# Fitting a nanobody to the strands and loops of RatA

The ribosome association toxin RatA, from a Gammaproteobacteria bacterium, poses a mixed chemical problem. The site combines hydrophobic side chains, acidic and basic groups, and backbone available for hydrogen bonding. A nanobody must cover the greasy parts while supplying partners for the polar groups it buries.

Target sequence: MWLSVRRLIAGLLLMPATSLAGEILASSVEHEGDHYSLSVTALIDAPIEIVYQSITDFDNLAAINPAIEESELRSMPDAETQRVRSVIKVCILVFCKRIEQVQDVTMKAGYVIEAVVLPAHSDFRSGLARWQLTTRGTSTELLFTNTFEPDFWVPPVIGPWLIKRKLISEVAETAMYIEVKVK

Starting nanobody: QVQLVESGGGLVQAGGSLRLSCAASGRGFSNYKMGWFRQAQGKEREFVATISSYRGNTYYTNSVKGRFTISRDDATNTVYLQMNSLKPEDTAIYYCAAKLQPGFVPDPEYEVEWYWGQGTQVTVSS

This is the structural model for those sequences.
């Protein structure tokens, strides 16, 4: 039962309307040992084509996601696969960690994007991320999931909480960037 | 900031074994992910094996699983590649590599890049 995520969303829905870009409908972070599973569902007030174009512009992800310091399309190993390098910065107060990953990204039918970590070139032992976009009226619903094993120490209590806060913040800021661009 | 020197390459018959060594100089060896890459003539450099500084996690390319073993000795700043059941396809220049593992620091200006040795030739005859 993943109550913390839904309680946070319910609390936000009861507050006076301030225009927050992107509405987080649900989110969760779970882990067993070093295995982490993230999930977020968000509503982005933009057409699906614009959302899809924004999140697949792999050379420019740093412009839309503040956690990404560097992103680049490294190569295309085959016709359906794009190899993307990214550097992610994660901070606890003034103490920061830079994390590198290289992923093989496949764009699948139905506005589905999957990214598989290459452990040899990454600070992760494994990773599978998935973005699924669905039209909801004039808006887009994003379902993002990410299952991974870090190849670095994560504090067992503080770490999962920080990952969840960071995930929510990053999705909201990405949604805001996209929504502003269309308006 | 880390210097890497490989040794142990040579000529061996198919089915034979070799052990590569990589001596690292510079401070903080225990904070580095270590690895071996190889480059056959006319091909791009490819990943062979890595061993992390975190819990000694290892990863191998599929073609060497079960035949090659990567290990490290932090007391001597050395990484090894034990290569058993060698095949002619394993013929290549083998490079030692090092990459600083992520850590929380107050002013994080370190680079996320690999440092490379000069390589050692391994030739496997049929």
């Amino acid at each position: 039962m993943w109550l913390s995520v839904r309680r946070l969303i319910a609390g936000l829905l009861l507050m006076p309307a301030t225009s927050l870009a992107g509405e987080i409908l649900a989110s969760s972070v779970e882990h067993e040992g070093d295995h982490y599973s993230l999930s977020v569902t968000a509503l982005i007030d933009a057409p699906i084509e614009i959302v899809y174009q924004s999140i697949t512009d792999f050379d420019n992800l740093a412009a839309i996601n503040p956690a990404i310091e560097e992103s680049e399309l490294r190569s295309m190993p085959d016709a359906e696969t794009q190899r993307v390098r990214s550097v992610i910065k994660v901070c606890i107060l003034v103490f920061c960690k830079r994390i590198e990953q290289v992923q093989d990204v496949t764009m699948k039918a139905g506005y589905v994007i999957e990214a598989v970590v290459l452990p040899a070139h990454s600070d992760f032992r494994s990773g599978l991320a998935r973005w699924q976009l669905t039209t909801r009226g004039t808006s887009t619903e994003l379902l993002f999931t990410n299952t991974f094993e870090p190849d670095f120490w994560v504090p067992p209590v503080i770490g999962p909480w920080l990952i969840k806060r960071k995930l929510i913040s990053e999705v909201a800021e990405t949604a805001m960037y996209i929504e502003v661009k269309v308006k | 900031q880390v210097q890497l020197v490989e040794s142990g390459g040579g000529l061996v018959q198919a089915g034979g074994s070799l052990r590569l060594s990589c001596a690292a100089s510079g401070r903080g060896f225990s904070n580095y992910k270590m690895g071996w890459f190889r480059q056959a003539q006319g091909k791009e450099r490819e990943f062979v094996a890595t061993i992390s500084s975190y819990r000694g996690n290892t990863y191998y390319t599929n073609s060497v699983k079960g035949r090659f073993t990567i290990s490290r000795d932090d007391a001597t700043n050395t990484v090894y590649l034990q290569m058993n059941s060698l095949k002619p396809e394993d013929t290549a220049i083998y490079y030692c590599a090092a990459k600083l593992q992520p850590g929380f620091v107050p002013d994080p200006e370190y680079e996320v890049e690999w440092y490379w040795g000069q390589g050692t030739q391994v030739t496997v005859s049929s």

Every structure and outcome here is predicted rather than measured. Numbering runs sequentially along each chain, without an antibody scheme. Changes are always in the binder, and each mutant is compared with the reference, the best design so far.

## CDR2 and CDR3 side chains

Q: What does S52N+R55D, both in CDR2, do to the starting design?

A: The mutant is a far poorer predicted binder. In the reference, S52 hydrogen-bonds to target D151 and R55 forms a salt bridge with target D34. The mutant has no reliable pose. Placing aspartate near an acid plausibly causes repulsion, but the two changes cannot be separated.

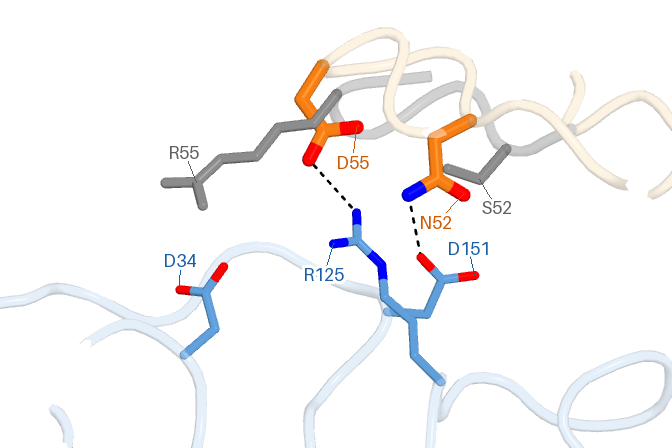
S52N+R55D near target D34, R125 and D151, with old side chains gray, new ones orange and target residues blue. Only one of the repeated predictions is pictured each time, with dashes for its possible hydrogen bonds; the description keeps to bonds found in a majority of the models.

Q: How does R55F+W114L, spanning CDR2 and CDR3, compare?

A: It greatly underperforms in silico, again without a dependable placement. Phenylalanine cannot reproduce the salt bridge to target D34, whereas W114 only grazed target A120. Position 55 is therefore the likelier cause, although W114 could support the nanobody's own structure.

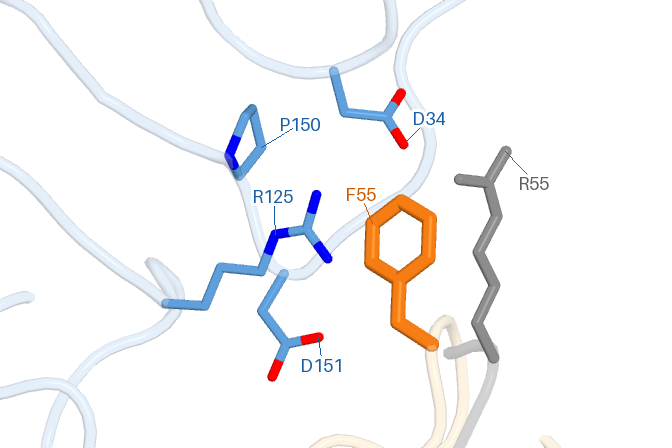
R55F near target D34, R125, P150 and D151.

Q: What follows from Y54R+P106W, in the same two loops?

A: A much poorer predicted binder results. Y54 lay against target D151, F152 and W153, and P106 against target F95. Losing an aromatic face or replacing a compact proline could each hurt, but the mutant's pose is too uncertain to tell.

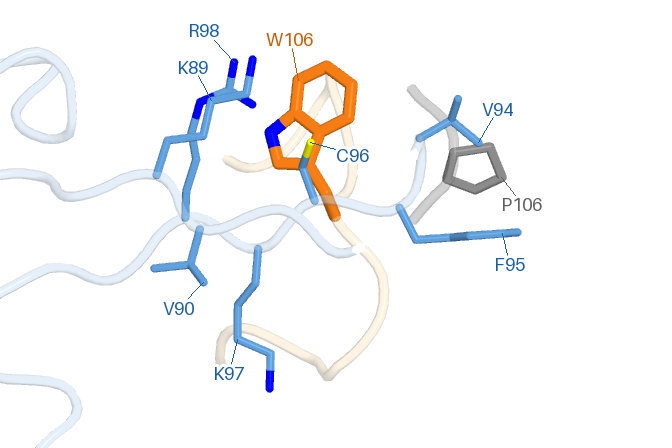
P106W, overlaid on the reference pose, near target F95, C96 and K97.

## The contact surface and its margins

Q: What about K33R+V112I, in CDR1 and CDR3?

A: This mutant outperforms in silico and becomes the reference. The slightly larger I112 keeps target V87 and E100 and also reaches R98. R33 retains the salt bridge to target D151 and the bond to the S122 backbone, losing the one to P119. Elsewhere, binder Y59 gains a hydrogen bond to target D151, while binder K99 loses its bridge to target D123. Fuller packing may help, though neither change is tested alone.

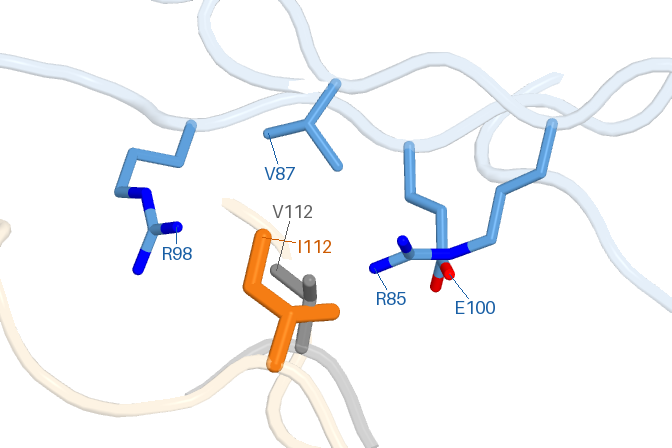
V112I near target R85, V87, R98 and E100.

Q: How does the CDR3 pair E109D+E111P fare?

A: It is a better predicted binder, and both changes carry forward. Position 109 still only brushes target R98, position 111 has no lasting contact, and binder P102 loses its packing against target I99. The contacts do not explain the gain; proline might steady the loop.

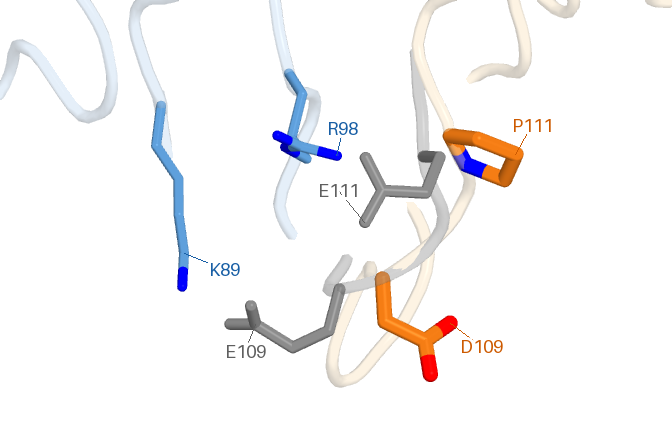
E109D+E111P near target K89 and R98.

Q: What is the effect of G56S+L100Y, in CDR2 and CDR3?

A: The mutant outperforms the reference in silico and replaces it. Neither position holds a steady target contact before or after. Binder N57 gains packing against target D151, while binder P108 loses it against target R98. Any benefit is presumably indirect, perhaps through loop shape.

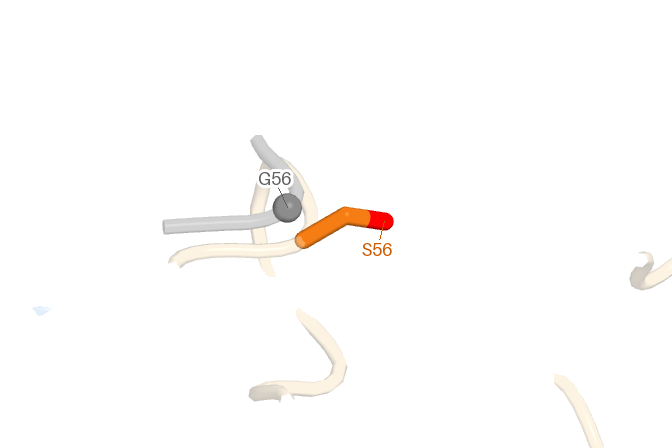
G56S, with no target residue close enough to draw.

## Around target D151 and the C96 to E100 strand

Q: Where does N57S+Y110K, in CDR2 and CDR3, stand?

A: It is about level in silico and is not kept. The shorter S57 still touches target R125 but releases D151. K110 keeps its backbone bond to target R98, without tyrosine's packing or second hydrogen bond. A new salt bridge from binder D109 to target K89 may offset those losses.

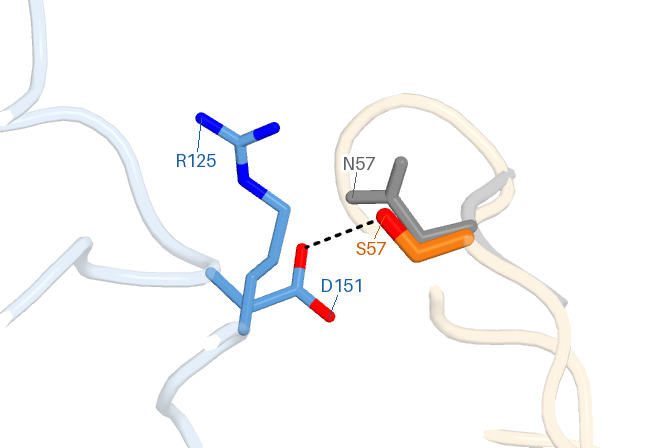
N57S near target R125 and D151.

Q: What happens with S52Y+P102A, again in CDR2 and CDR3?

A: It underperforms by a wide margin in silico. Y52 trades serine's hydrogen bond to target D151 for packing against R125 and D151 and bonds to the target backbone at P119 and S122. Binder N57 loses its packing against D151, and binder Y59 its bond to it. A102 preserves the backbone bond to target K97. The bulky ring may disrupt the polar network around D151 despite adding contacts.

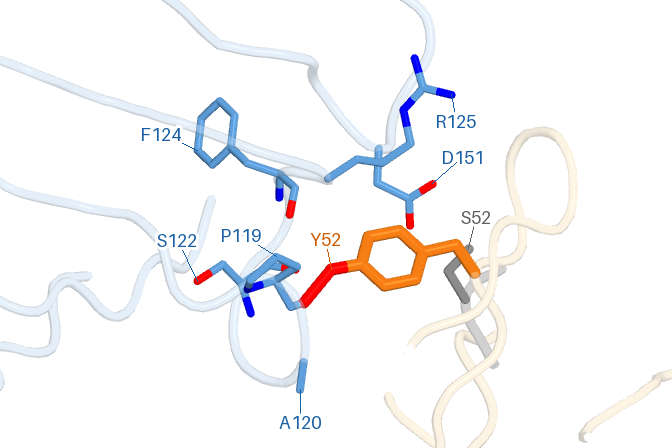
S52Y near target P119, S122, R125 and D151.

Q: How does CDR3 respond to F104Y+I112Q?

A: The result is a comparable predicted binder, so the reference stays. Y104 keeps most of the hydrophobic patch, losing target V90 but touching W153 and bonding to its backbone. Q112 gives up target V87 and E100 and hydrogen-bonds to R98, while binder Y110 loses a backbone bond there. These trades may cancel.

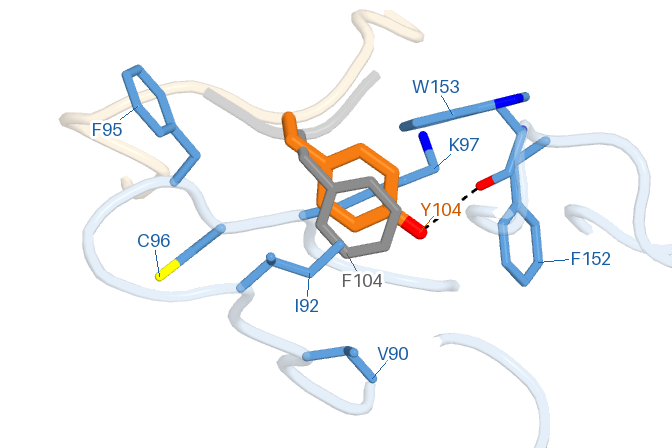
F104Y near target V90, I92, F95 and W153.

Q: And F104W+P108H, in the same loop?

A: It roughly ties in silico and is set aside. W104 holds the whole patch, adding target P155 and a bond to the W153 backbone. H108 leaves target K89 and C96, but binder D107 gains a salt bridge to target K89 and a backbone bond to V94. Binder Y110 loses one bond to target R98. Position 104 seems to accept several aromatic rings.

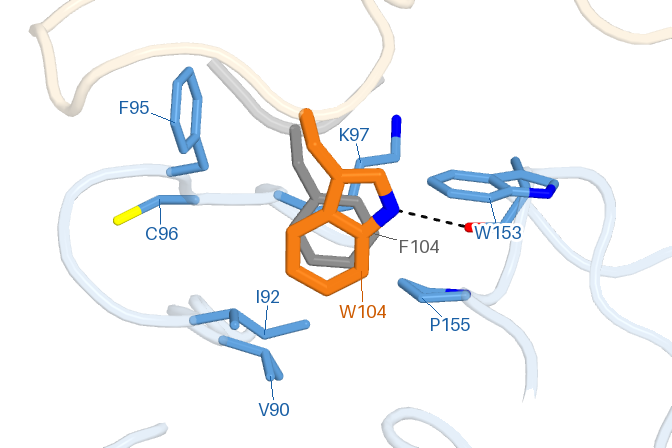
W104 replacing F104 near target I92, F95, W153 and P155.

Q: What does Y59Q+K99F do, in CDR2 and CDR3?

A: It makes a far poorer predicted binder. Q59 keeps target P119 but loses A120 and the bond to D151. F99 rests against target E100, where lysine formed a salt bridge. Depriving two acids of partners is a plausible cause, with each change's share unknown.

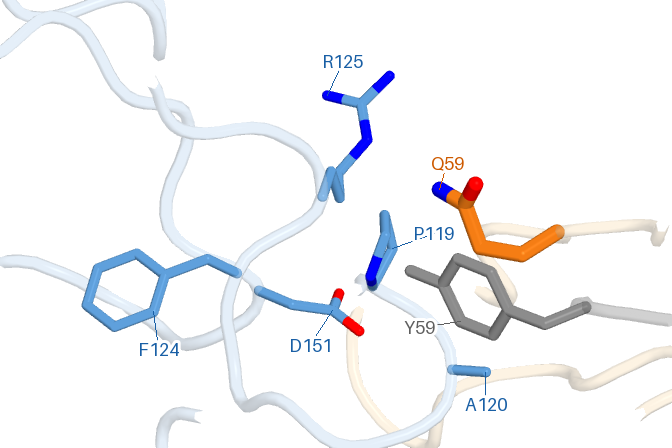
Y59Q near target P119, A120 and D151.

Q: How does Y54R+Y110M, in those same loops, perform?

A: It heavily underperforms in silico. R54 loses all of tyrosine's packing against target D151, F152 and W153. M110 retains only the backbone bond to target R98. Lysine at 110 lost the same contacts in a mutant that held level, and both Y54R mutants fare badly, so suspicion falls on position 54.

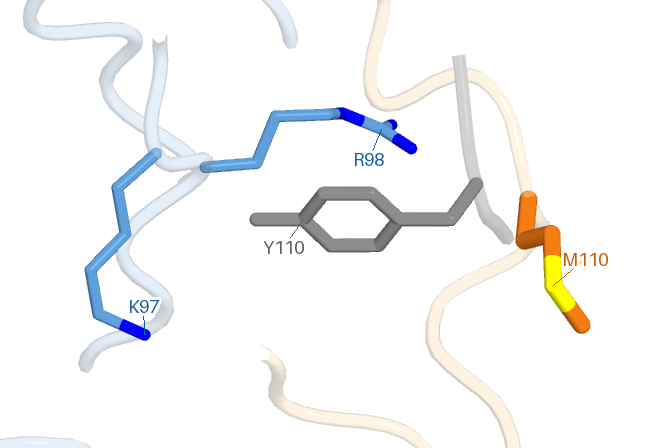
Y110M near target K97 and R98.

## Backbone bonds and neighbouring charges

Q: What comes of K99Y+V105K in CDR3?

A: A poorer predicted binder emerges. Y99 touches target E100 and hydrogen-bonds to D123, but the salt bridge is gone. K105 maintains the backbone pairing with target C96. Both aromatic replacements at 99 accompany a decline, suggesting that the positive charge matters.

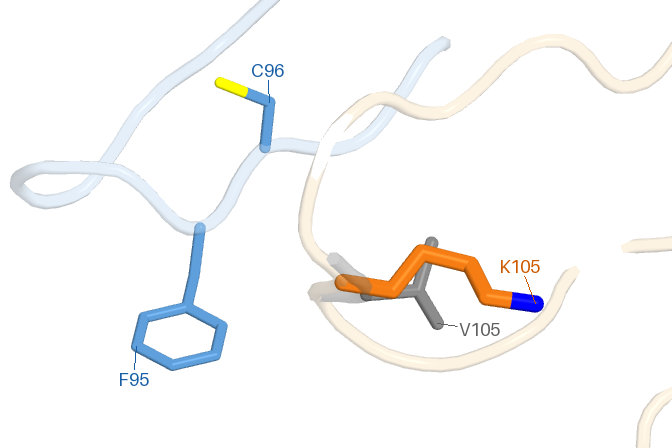
V105K near target F95 and C96.

Q: How does P102E+P111E, also in CDR3, compare?

A: It underperforms in silico. Position 102 still bonds through its backbone to target K97, and 111 skims target R98 before and after. The contacts offer no explanation, although removing two prolines could loosen the loop.

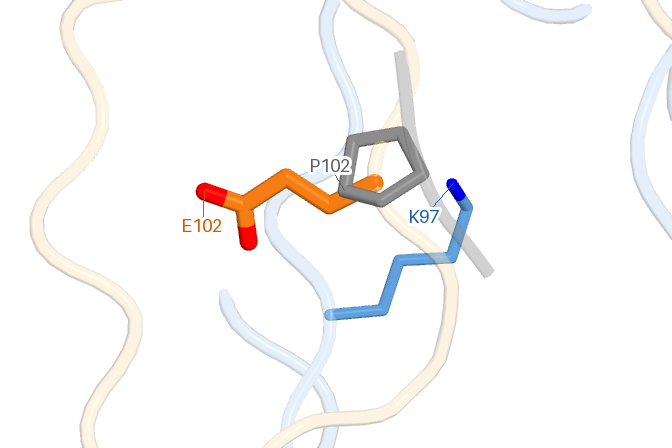
P102E near target K97.

Q: What about R33K+P111L, in CDR1 and CDR3?

A: Predicted binding is essentially unchanged, and the reference stays. K33 keeps the bond to the target S122 backbone but lacks the D151 salt bridge, while L111 remains at the fringe of target R98. Neither arginine nor proline appears essential here, which weakens the idea that rigidity at 111 drove the earlier gain.

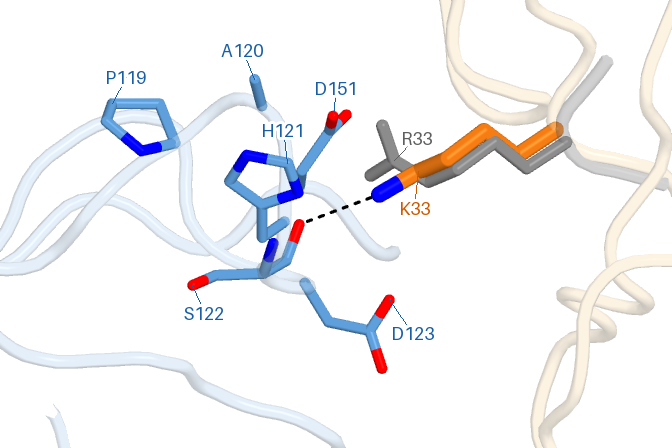
R33K near target P119, S122 and D151.

Q: What is the outcome of S52Y+V105A, in CDR2 and CDR3?

A: The mutant is a much poorer predicted binder. A105 preserves the backbone pairing with target C96. Y52 again loses the hydrogen bond to target D151, now bonding to the P119 and F124 backbone, while binder F47, N57 and Y59 each lose a packing contact. All three mutants enlarging S52 fare badly, consistent with crowding, though each carries a second change.

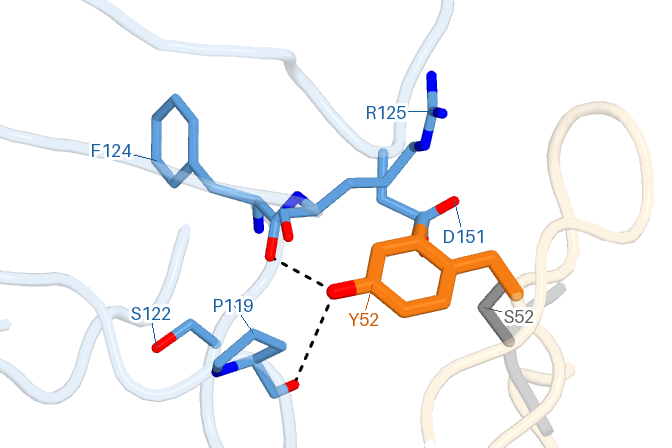
S52Y near target P119, F124, R125 and D151.

## The whole interface

The best design carries K33R+G56S+L100Y+E109D+E111P+V112I and is a far better predicted binder than the start.

Its sequence: QVQLVESGGGLVQAGGSLRLSCAASGRGFSNYRMGWFRQAQGKEREFVATISSYRSNTYYTNSVKGRFTISRDDATNTVYLQMNSLKPEDTAIYYCAAKYQPGFVPDPDYPIEWYWGQGTQVTVSS

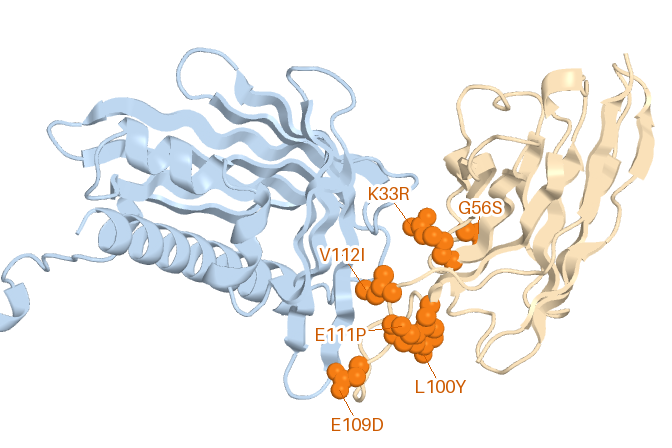
The final complex, with the target pale blue, the binder pale orange and side chains differing from the start as orange spheres.

Around target D151, the predictions favor small, polar S52 supported by binder N57, Y59 and a basic residue at 33. They also favor aromatic Y54 against target F152 and W153, and positive charges at binder 55 and 99 facing target D34 and E100.

In CDR3, they favor an aromatic ring at 104 over target I92 and F95, and backbone bonds from binder 105, 102 and 110 to target C96, K97 and R98. Isoleucine suits 112, though glutamine appears tolerated.

Because the changes come in pairs, these preferences remain inferences. They argue against enlarging 52, removing the tyrosines at 54 or 59, losing the charge at 55 or 99, or putting glutamates at both 102 and 111.